Editing a minibinder against Flexistipes Hfq

The starting design is a 71-residue minibinder modelled against the RNA-binding protein Hfq from Flexistipes.

Target sequence: MGKKVNIQDVFLNYVRKKRITVAVYLINGVKLEGVVKGFDNFVIIIKDDSQKMIYKHAISTITPSVEIEDIEIE

Starting design: GKRRRINIKRVFRKLYRLAKRVFKKLGIPFPPDAKPDNAGIPGPAIQKAIKEEDPNYNFDLSEEDIVEEDQ

The binder's first strand pairs with the target's tail at Ile71 and Ile73. Its first helix rests Ile8 and Phe12 against a hydrophobic patch that includes the target's Phe11 and Ile68. A long binder loop follows the target's strand from Ser60 to Pro64, and a later loop makes backbone hydrogen bonds with the target's Val5 and Ile7.

All structures and outcomes here are computed, and none has been tested by experiment. Each candidate is one edit to the working design, meaning the best design so far.

1. Does L18K clear the bar set by the starting design? Yes, it is predicted to surpass it. Neither leucine nor lysine at this first-helix position keeps a steady contact with the target, although the binder's Arg5 now meets the target's Glu72. Lysine may suit a site facing water, but the contacts offer no clear explanation. L18K enters the working design.

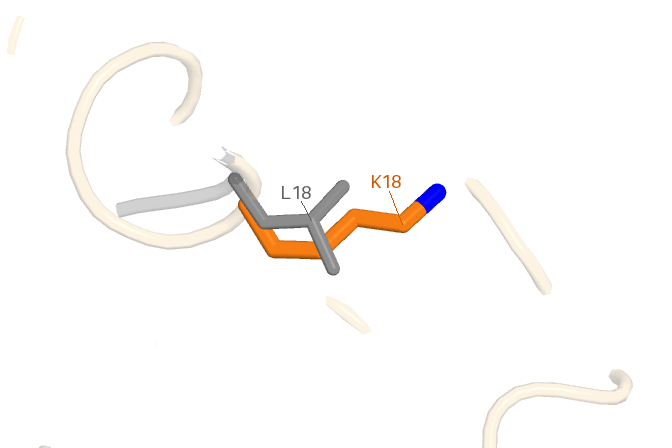
L18K, with the old side chain in gray and the new one in orange; target residues, blue in these close-ups, are too distant to appear here. In every panel, a dashed line is a polar contact in that particular model; the text follows the consensus of the predictions, so the two can differ.

2. Would you expect I41F to destabilise the complex? No, predicted stability stays about the same. Like isoleucine, phenylalanine in this loop lies against the target's Ile7, Gln8 and Phe11 and makes a backbone hydrogen bond with Ile62. The site seems to accept either hydrophobic shape, though the binder's Phe59 loses its backbone bond to the target's Ile7. Ile41 stays.

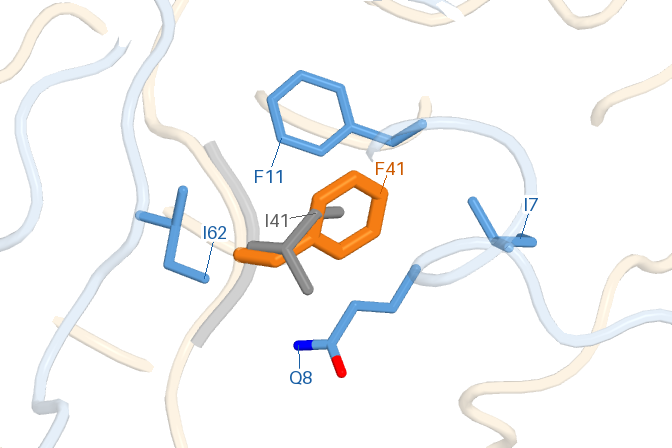
I41F beside the target's Ile7, Gln8, Phe11 and Ile62.

3. How does P42V compare with the working design? It probably outperforms it. Both proline and valine only graze the target's Gln8, Ser60 and Thr61. Elsewhere, the binder's Ile8 gains a hydrogen bond with the target's Asp70, and the binder's Asn38 gains one with the target's Ile68 backbone. Removing proline's ring may let the loop settle differently. P42V is carried forward.

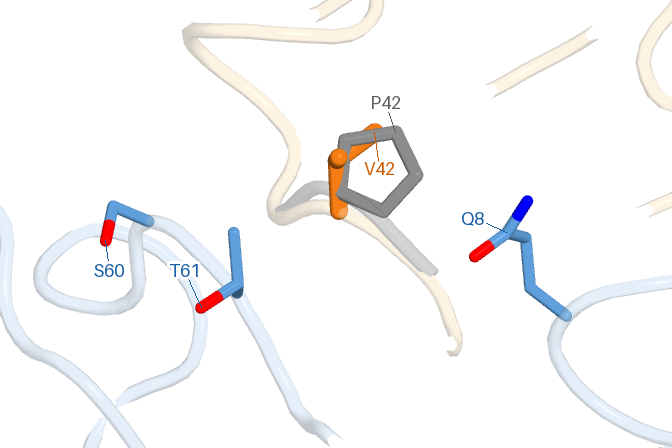
P42V near the target's Gln8, Ser60 and Thr61.

4. Is G40L at least as good as the working design? No, it is predicted to fall short. The loop glycine skims the target's Phe11 and residues Ile62 to Pro64, whereas leucine leans on Thr61. The binder's Ile6 and Phe12 lose contact with the target's Ile71 and Phe11 respectively, suggesting that leucine disturbs the wider fit. Gly40 stays.

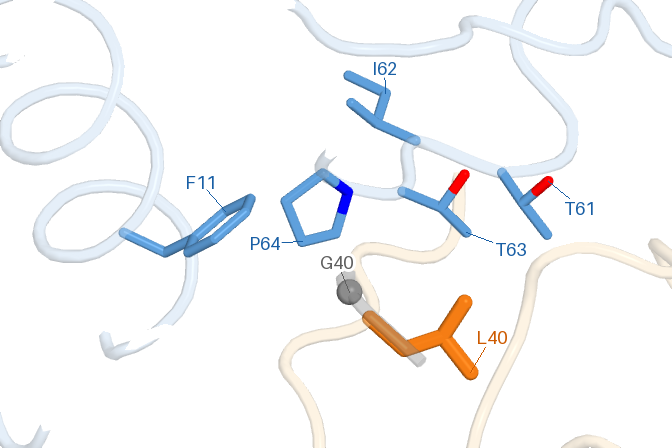
G40L with the target's Phe11, Thr61, Ile62, Thr63 and Pro64.

5. Is N38M likely to destabilise the complex? No, computed stability is much the same. The loop asparagine hydrogen-bonds to the target's backbone at Val66 and Ile68. Methionine gives up those bonds and lies along the target's Pro64, Val66 and Glu67, so nonpolar contact may make up the difference. Asn38 is retained.

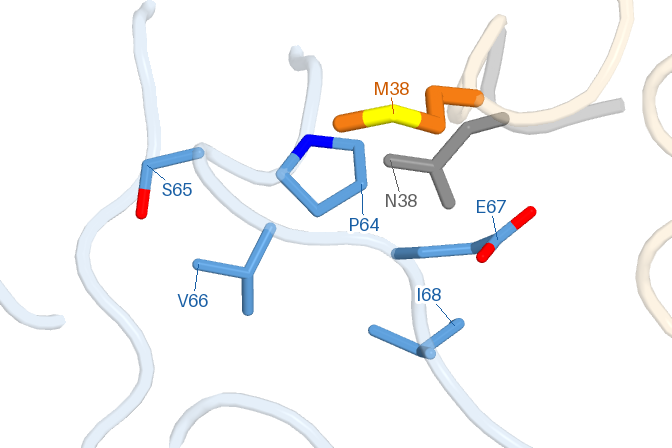
N38M alongside the target's stretch from Pro64 to Ile68.

6. How does G40F affect the binder? It probably matches the working design. Where glycine made only glancing contact, phenylalanine rests on the target's Thr63. The binder's Phe12 gains contact with the target's Ile7, while the binder's Ile6 loses it. Since this large ring is tolerated, size alone cannot explain leucine's result. The working design is unchanged.

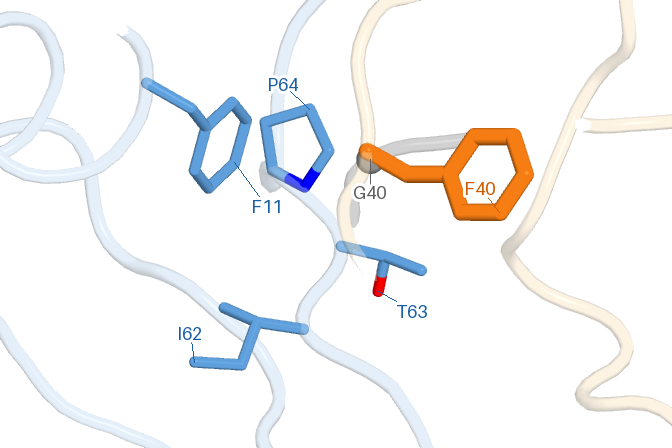
G40F with the target's Phe11, Ile62, Thr63 and Pro64.

7. Does I8Y measure up to the working design? No, the prediction puts it behind. Tyrosine in the first helix keeps isoleucine's contacts with the target's Ile68 and Ile71 and reaches Phe11, but its backbone bonds to Glu69 in place of Asp70. The binder's Phe12 also loses the target's Ile68. The bulky ring may be crowding this shared patch. Ile8 stays.

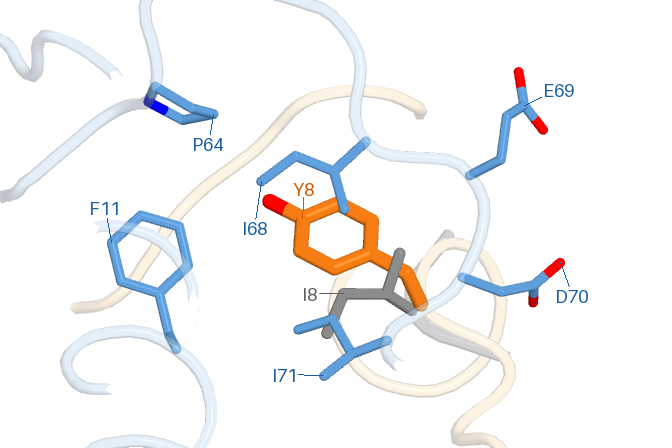
I8Y among the target's Phe11, Pro64 and residues Ile68 to Ile71.

8. Would D60N make the complex less stable? No, stability is expected to hold about level. The loop aspartate lies against the target's Lys4, and asparagine keeps that contact while also touching Val5. The negative charge appears dispensable, despite the nearby lysine. The edit is not adopted.

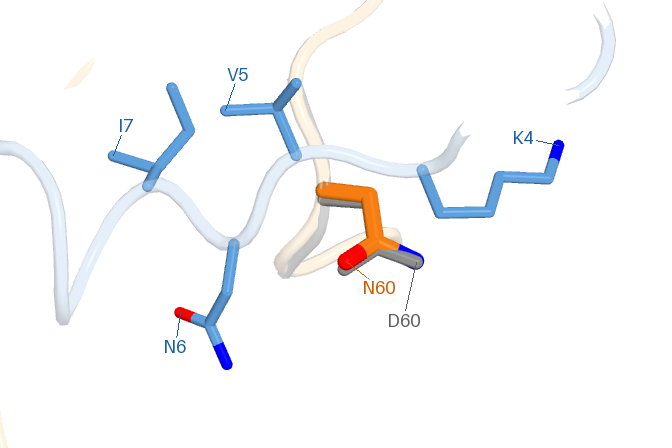
D60N beside the target's Lys4, Val5, Asn6 and Ile7.

9. How does R5L fare against the working design? It probably does better. Arginine in the first strand lies against the target's Asp70 and Glu72 without a steady salt bridge, and leucine touches the same residues. Leucine may cover the nonpolar parts of those side chains with less flexibility to lose, though the contacts do not settle the cause. R5L joins L18K and P42V in the working design.

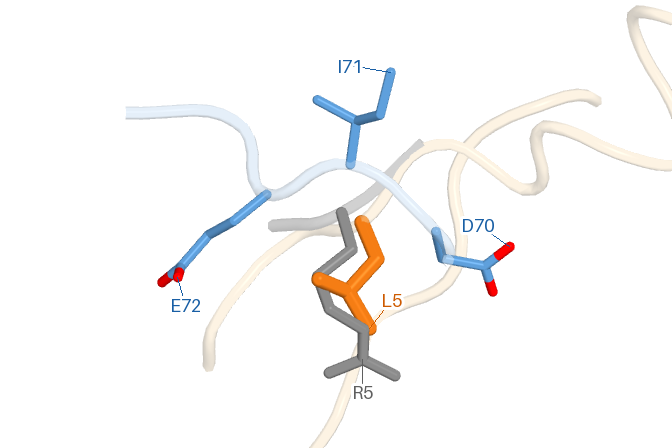
R5L against the target's Asp70, Ile71 and Glu72.

10. Does N38Q reach the standard of the working design? No, it is predicted to fall below it. Asparagine here bonds to the target's backbone at Pro64, Val66 and Ile68. The longer glutamine keeps the Ile68 bond and the contact with Glu67, but loses the other bonds. Methionine was tolerated without such bonds, so glutamine's weakness may be that it gives them up without adding nonpolar contact. Asn38 stays.

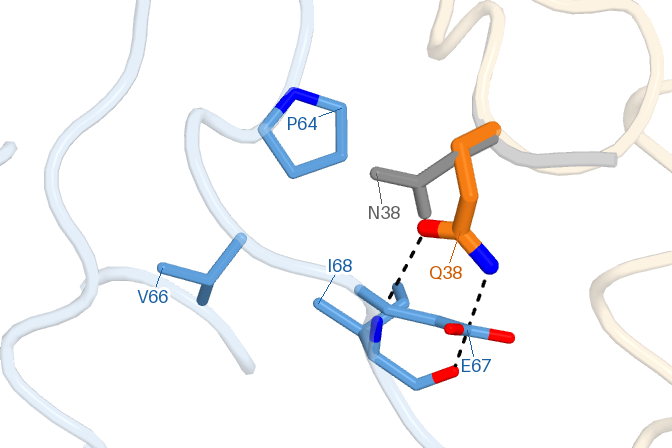
N38Q near the target's Pro64, Val66, Glu67 and Ile68.

11. Would you expect G40L to destabilise the complex with R5L now present? Yes, it is predicted to be far less stable. Leucine again trades glycine's light touches for contact with the target's Thr61. The binder's Arg3 loses its salt bridge to the target's Glu72, its Ile6 and Phe12 lose hydrophobic contacts, and its Asp37 approaches the target's like-charged Glu67. Leucine's branched shape may shift the loop in a way that phenylalanine's flat ring does not. Gly40 is kept.

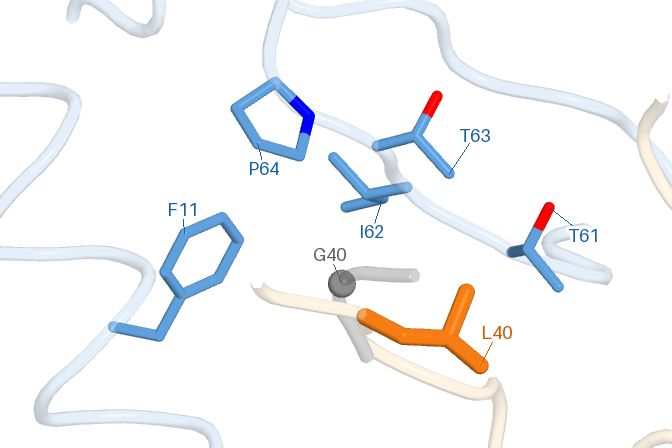
G40L in the design carrying R5L, with the target's Phe11 and residues Thr61 to Pro64.

12. What does K51E do for the binder? It probably performs like the working design. Neither lysine nor glutamate at this second-helix position holds a contact with the target, which may be why reversing the charge matters little. Lys51 remains.

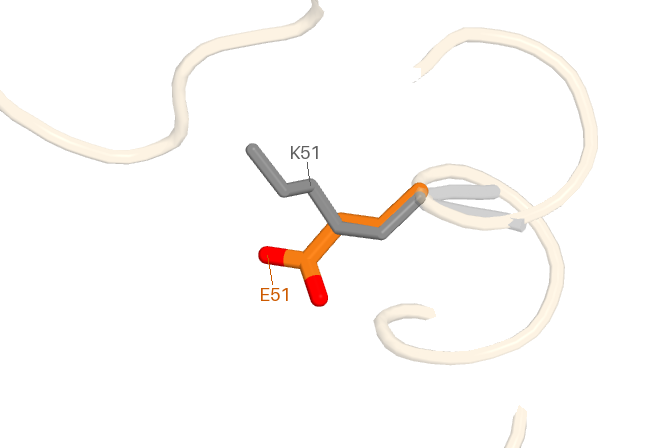
K51E, with no target residue near enough to be drawn.

13. Does I8V clear the bar? Yes, it is predicted to match the working design. Valine preserves isoleucine's contacts with the target's Ile68 and Ile71 and the backbone bond with Asp70, which it now also rests against. A smaller branched side chain seems sufficient here. With no clear gain, Ile8 stays.

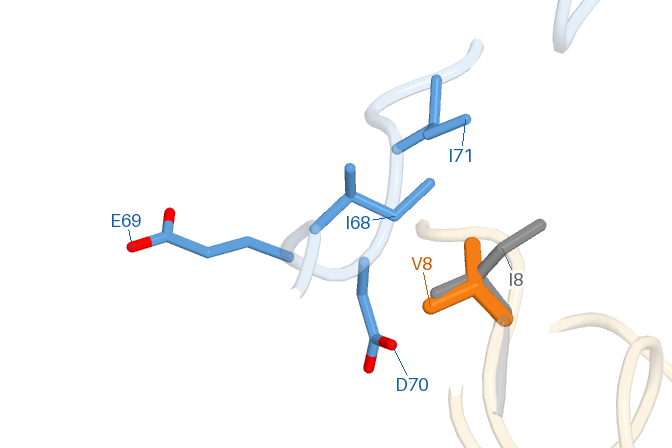
I8V beside the target's Ile68, Glu69, Asp70 and Ile71.

14. Is I28V likely to loosen the complex? No, modelled stability hardly changes. Both isoleucine and valine in this loop meet the target's Ile27, so the hydrophobic contact apparently survives the loss of a methyl group. The working design keeps Ile28.

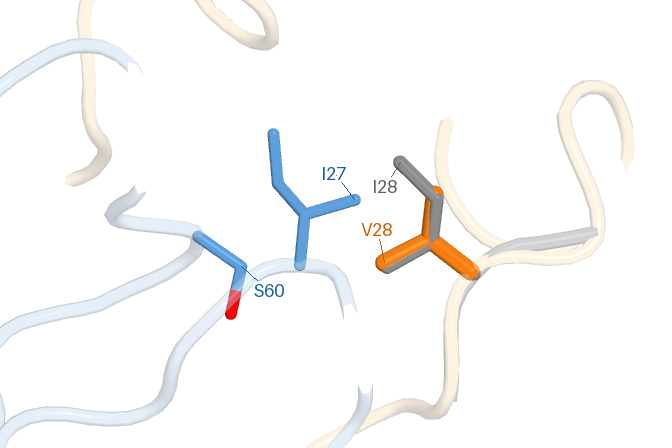
I28V near the target's Ile27 and Ser60.

15. How does D33E compare with the working design? It probably comes out even. Like aspartate, glutamate in this loop hydrogen-bonds to the target's Tyr25 and forms a salt bridge with Lys31. An acidic group seems able to reach these partners at either length. Asp33 is retained.

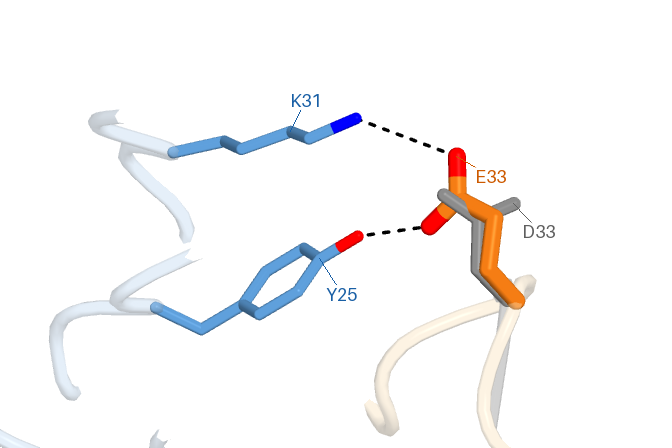
D33E with the target's Tyr25 and Lys31.

16. Is R3T at least the equal of the working design? Yes, the two are predicted to be about level. Threonine in the first strand still touches the target's Glu72 but cannot form arginine's salt bridge. That charge pair seems to add little, perhaps because water competes for it. Arg3 stays.

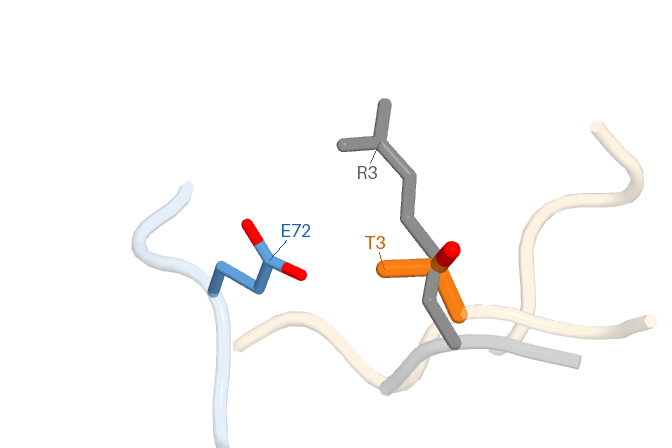
R3T beside the target's Glu72.

17. Would you expect I8T to destabilise the complex? No, stability likely stays the same. Threonine keeps isoleucine's contacts with the target's Ile68 and Ile71 and the backbone bond with Asp70, and adds a side-chain hydrogen bond to Asp70. Its valine-like shape may explain the fit, with the new bond offsetting its lower hydrophobicity. The edit is set aside.

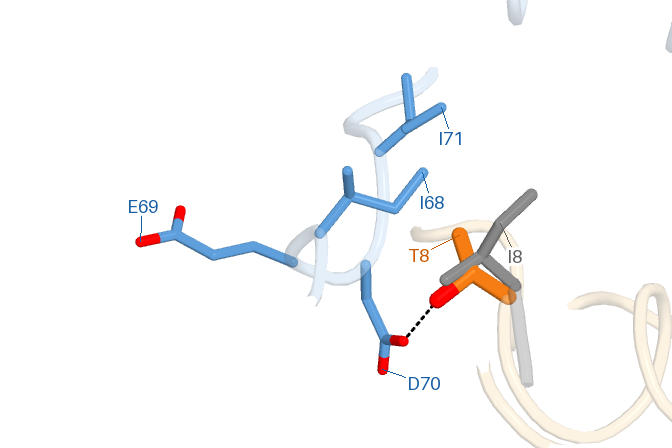
I8T beside the target's Ile68, Glu69, Asp70 and Ile71.

18. How does N7S affect the binder? It probably matches the working design. Between the first strand and helix, both asparagine and serine merely brush the target's Asp70, so there seems to be little to gain or lose. Asn7 stays.

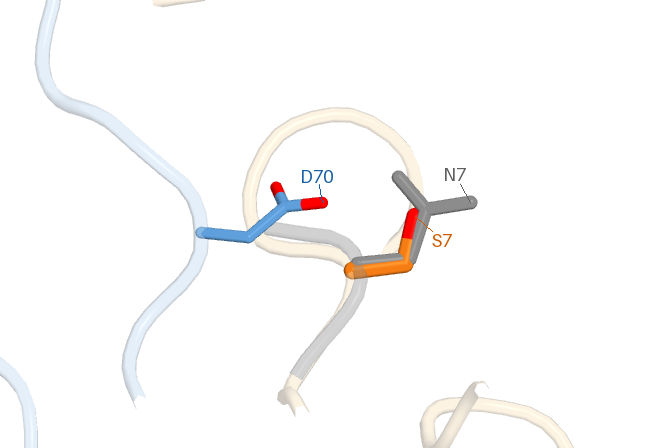
N7S near the target's Asp70.

19. Does N7M hold its own against the working design? Yes, it is predicted to do about as well. Methionine has no firmer contact with the target's Asp70 than asparagine does. Small shifts elsewhere, including the binder's Ile6 leaving the target's Ile7, have no evident net effect. The edit is not carried forward.

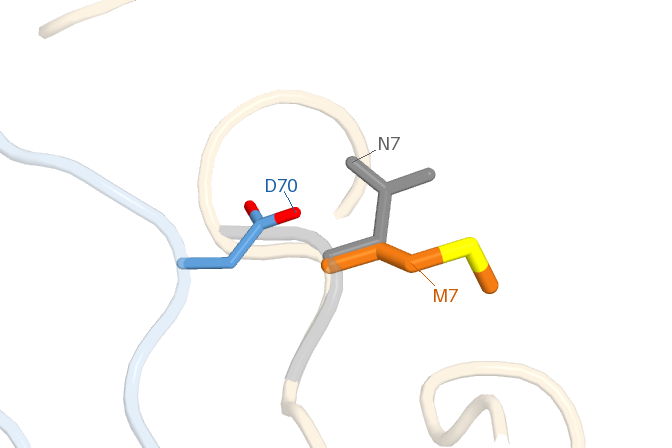
N7M near the target's Asp70.

The best design overall carries R5L/L18K/P42V. It is predicted to be far better than the starting design, and its interface is modelled with confidence.

Final design: GKRRLINIKRVFRKLYRKAKRVFKKLGIPFPPDAKPDNAGIVGPAIQKAIKEEDPNYNFDLSEEDIVEEDQ

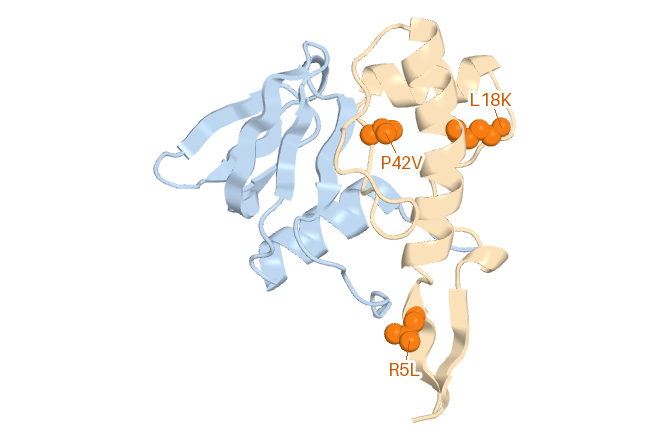
The whole final complex, with the target in pale blue, the binder in pale orange and the side chains that differ from the start as orange spheres.

For this target, the predictions favor backbone pairing supported by hydrophobic side chains. The binder's Arg4 and Ile6 pair with the target's Ile73 and Ile71, its Ile41 and Gly43 with the target's Ile62 and Ser60, and its Phe59 and Leu61 with the target's Ile7 and Val5. The binder's Ile6, Ile8, Phe12 and Ile41 cover the patch formed by the target's Ile7, Phe11, Ile68 and Ile71.

On the binder, the predictions favor a compact branched side chain at position 8 and accept isoleucine or phenylalanine at 41. Position 38 suits asparagine, which bonds to the target's backbone, or the nonpolar methionine. Either acid serves at 33, facing the target's Tyr25 and Lys31. Leucine is preferred to arginine at 5, valine to proline at 42 and lysine to leucine at 18, although the last two have little or no direct contact with the target. The tested edits at 3, 7, 28, 51 and 60 make little difference. The choices the predictions disfavor are tyrosine at 8, glutamine at 38 and, most strongly, leucine at 40.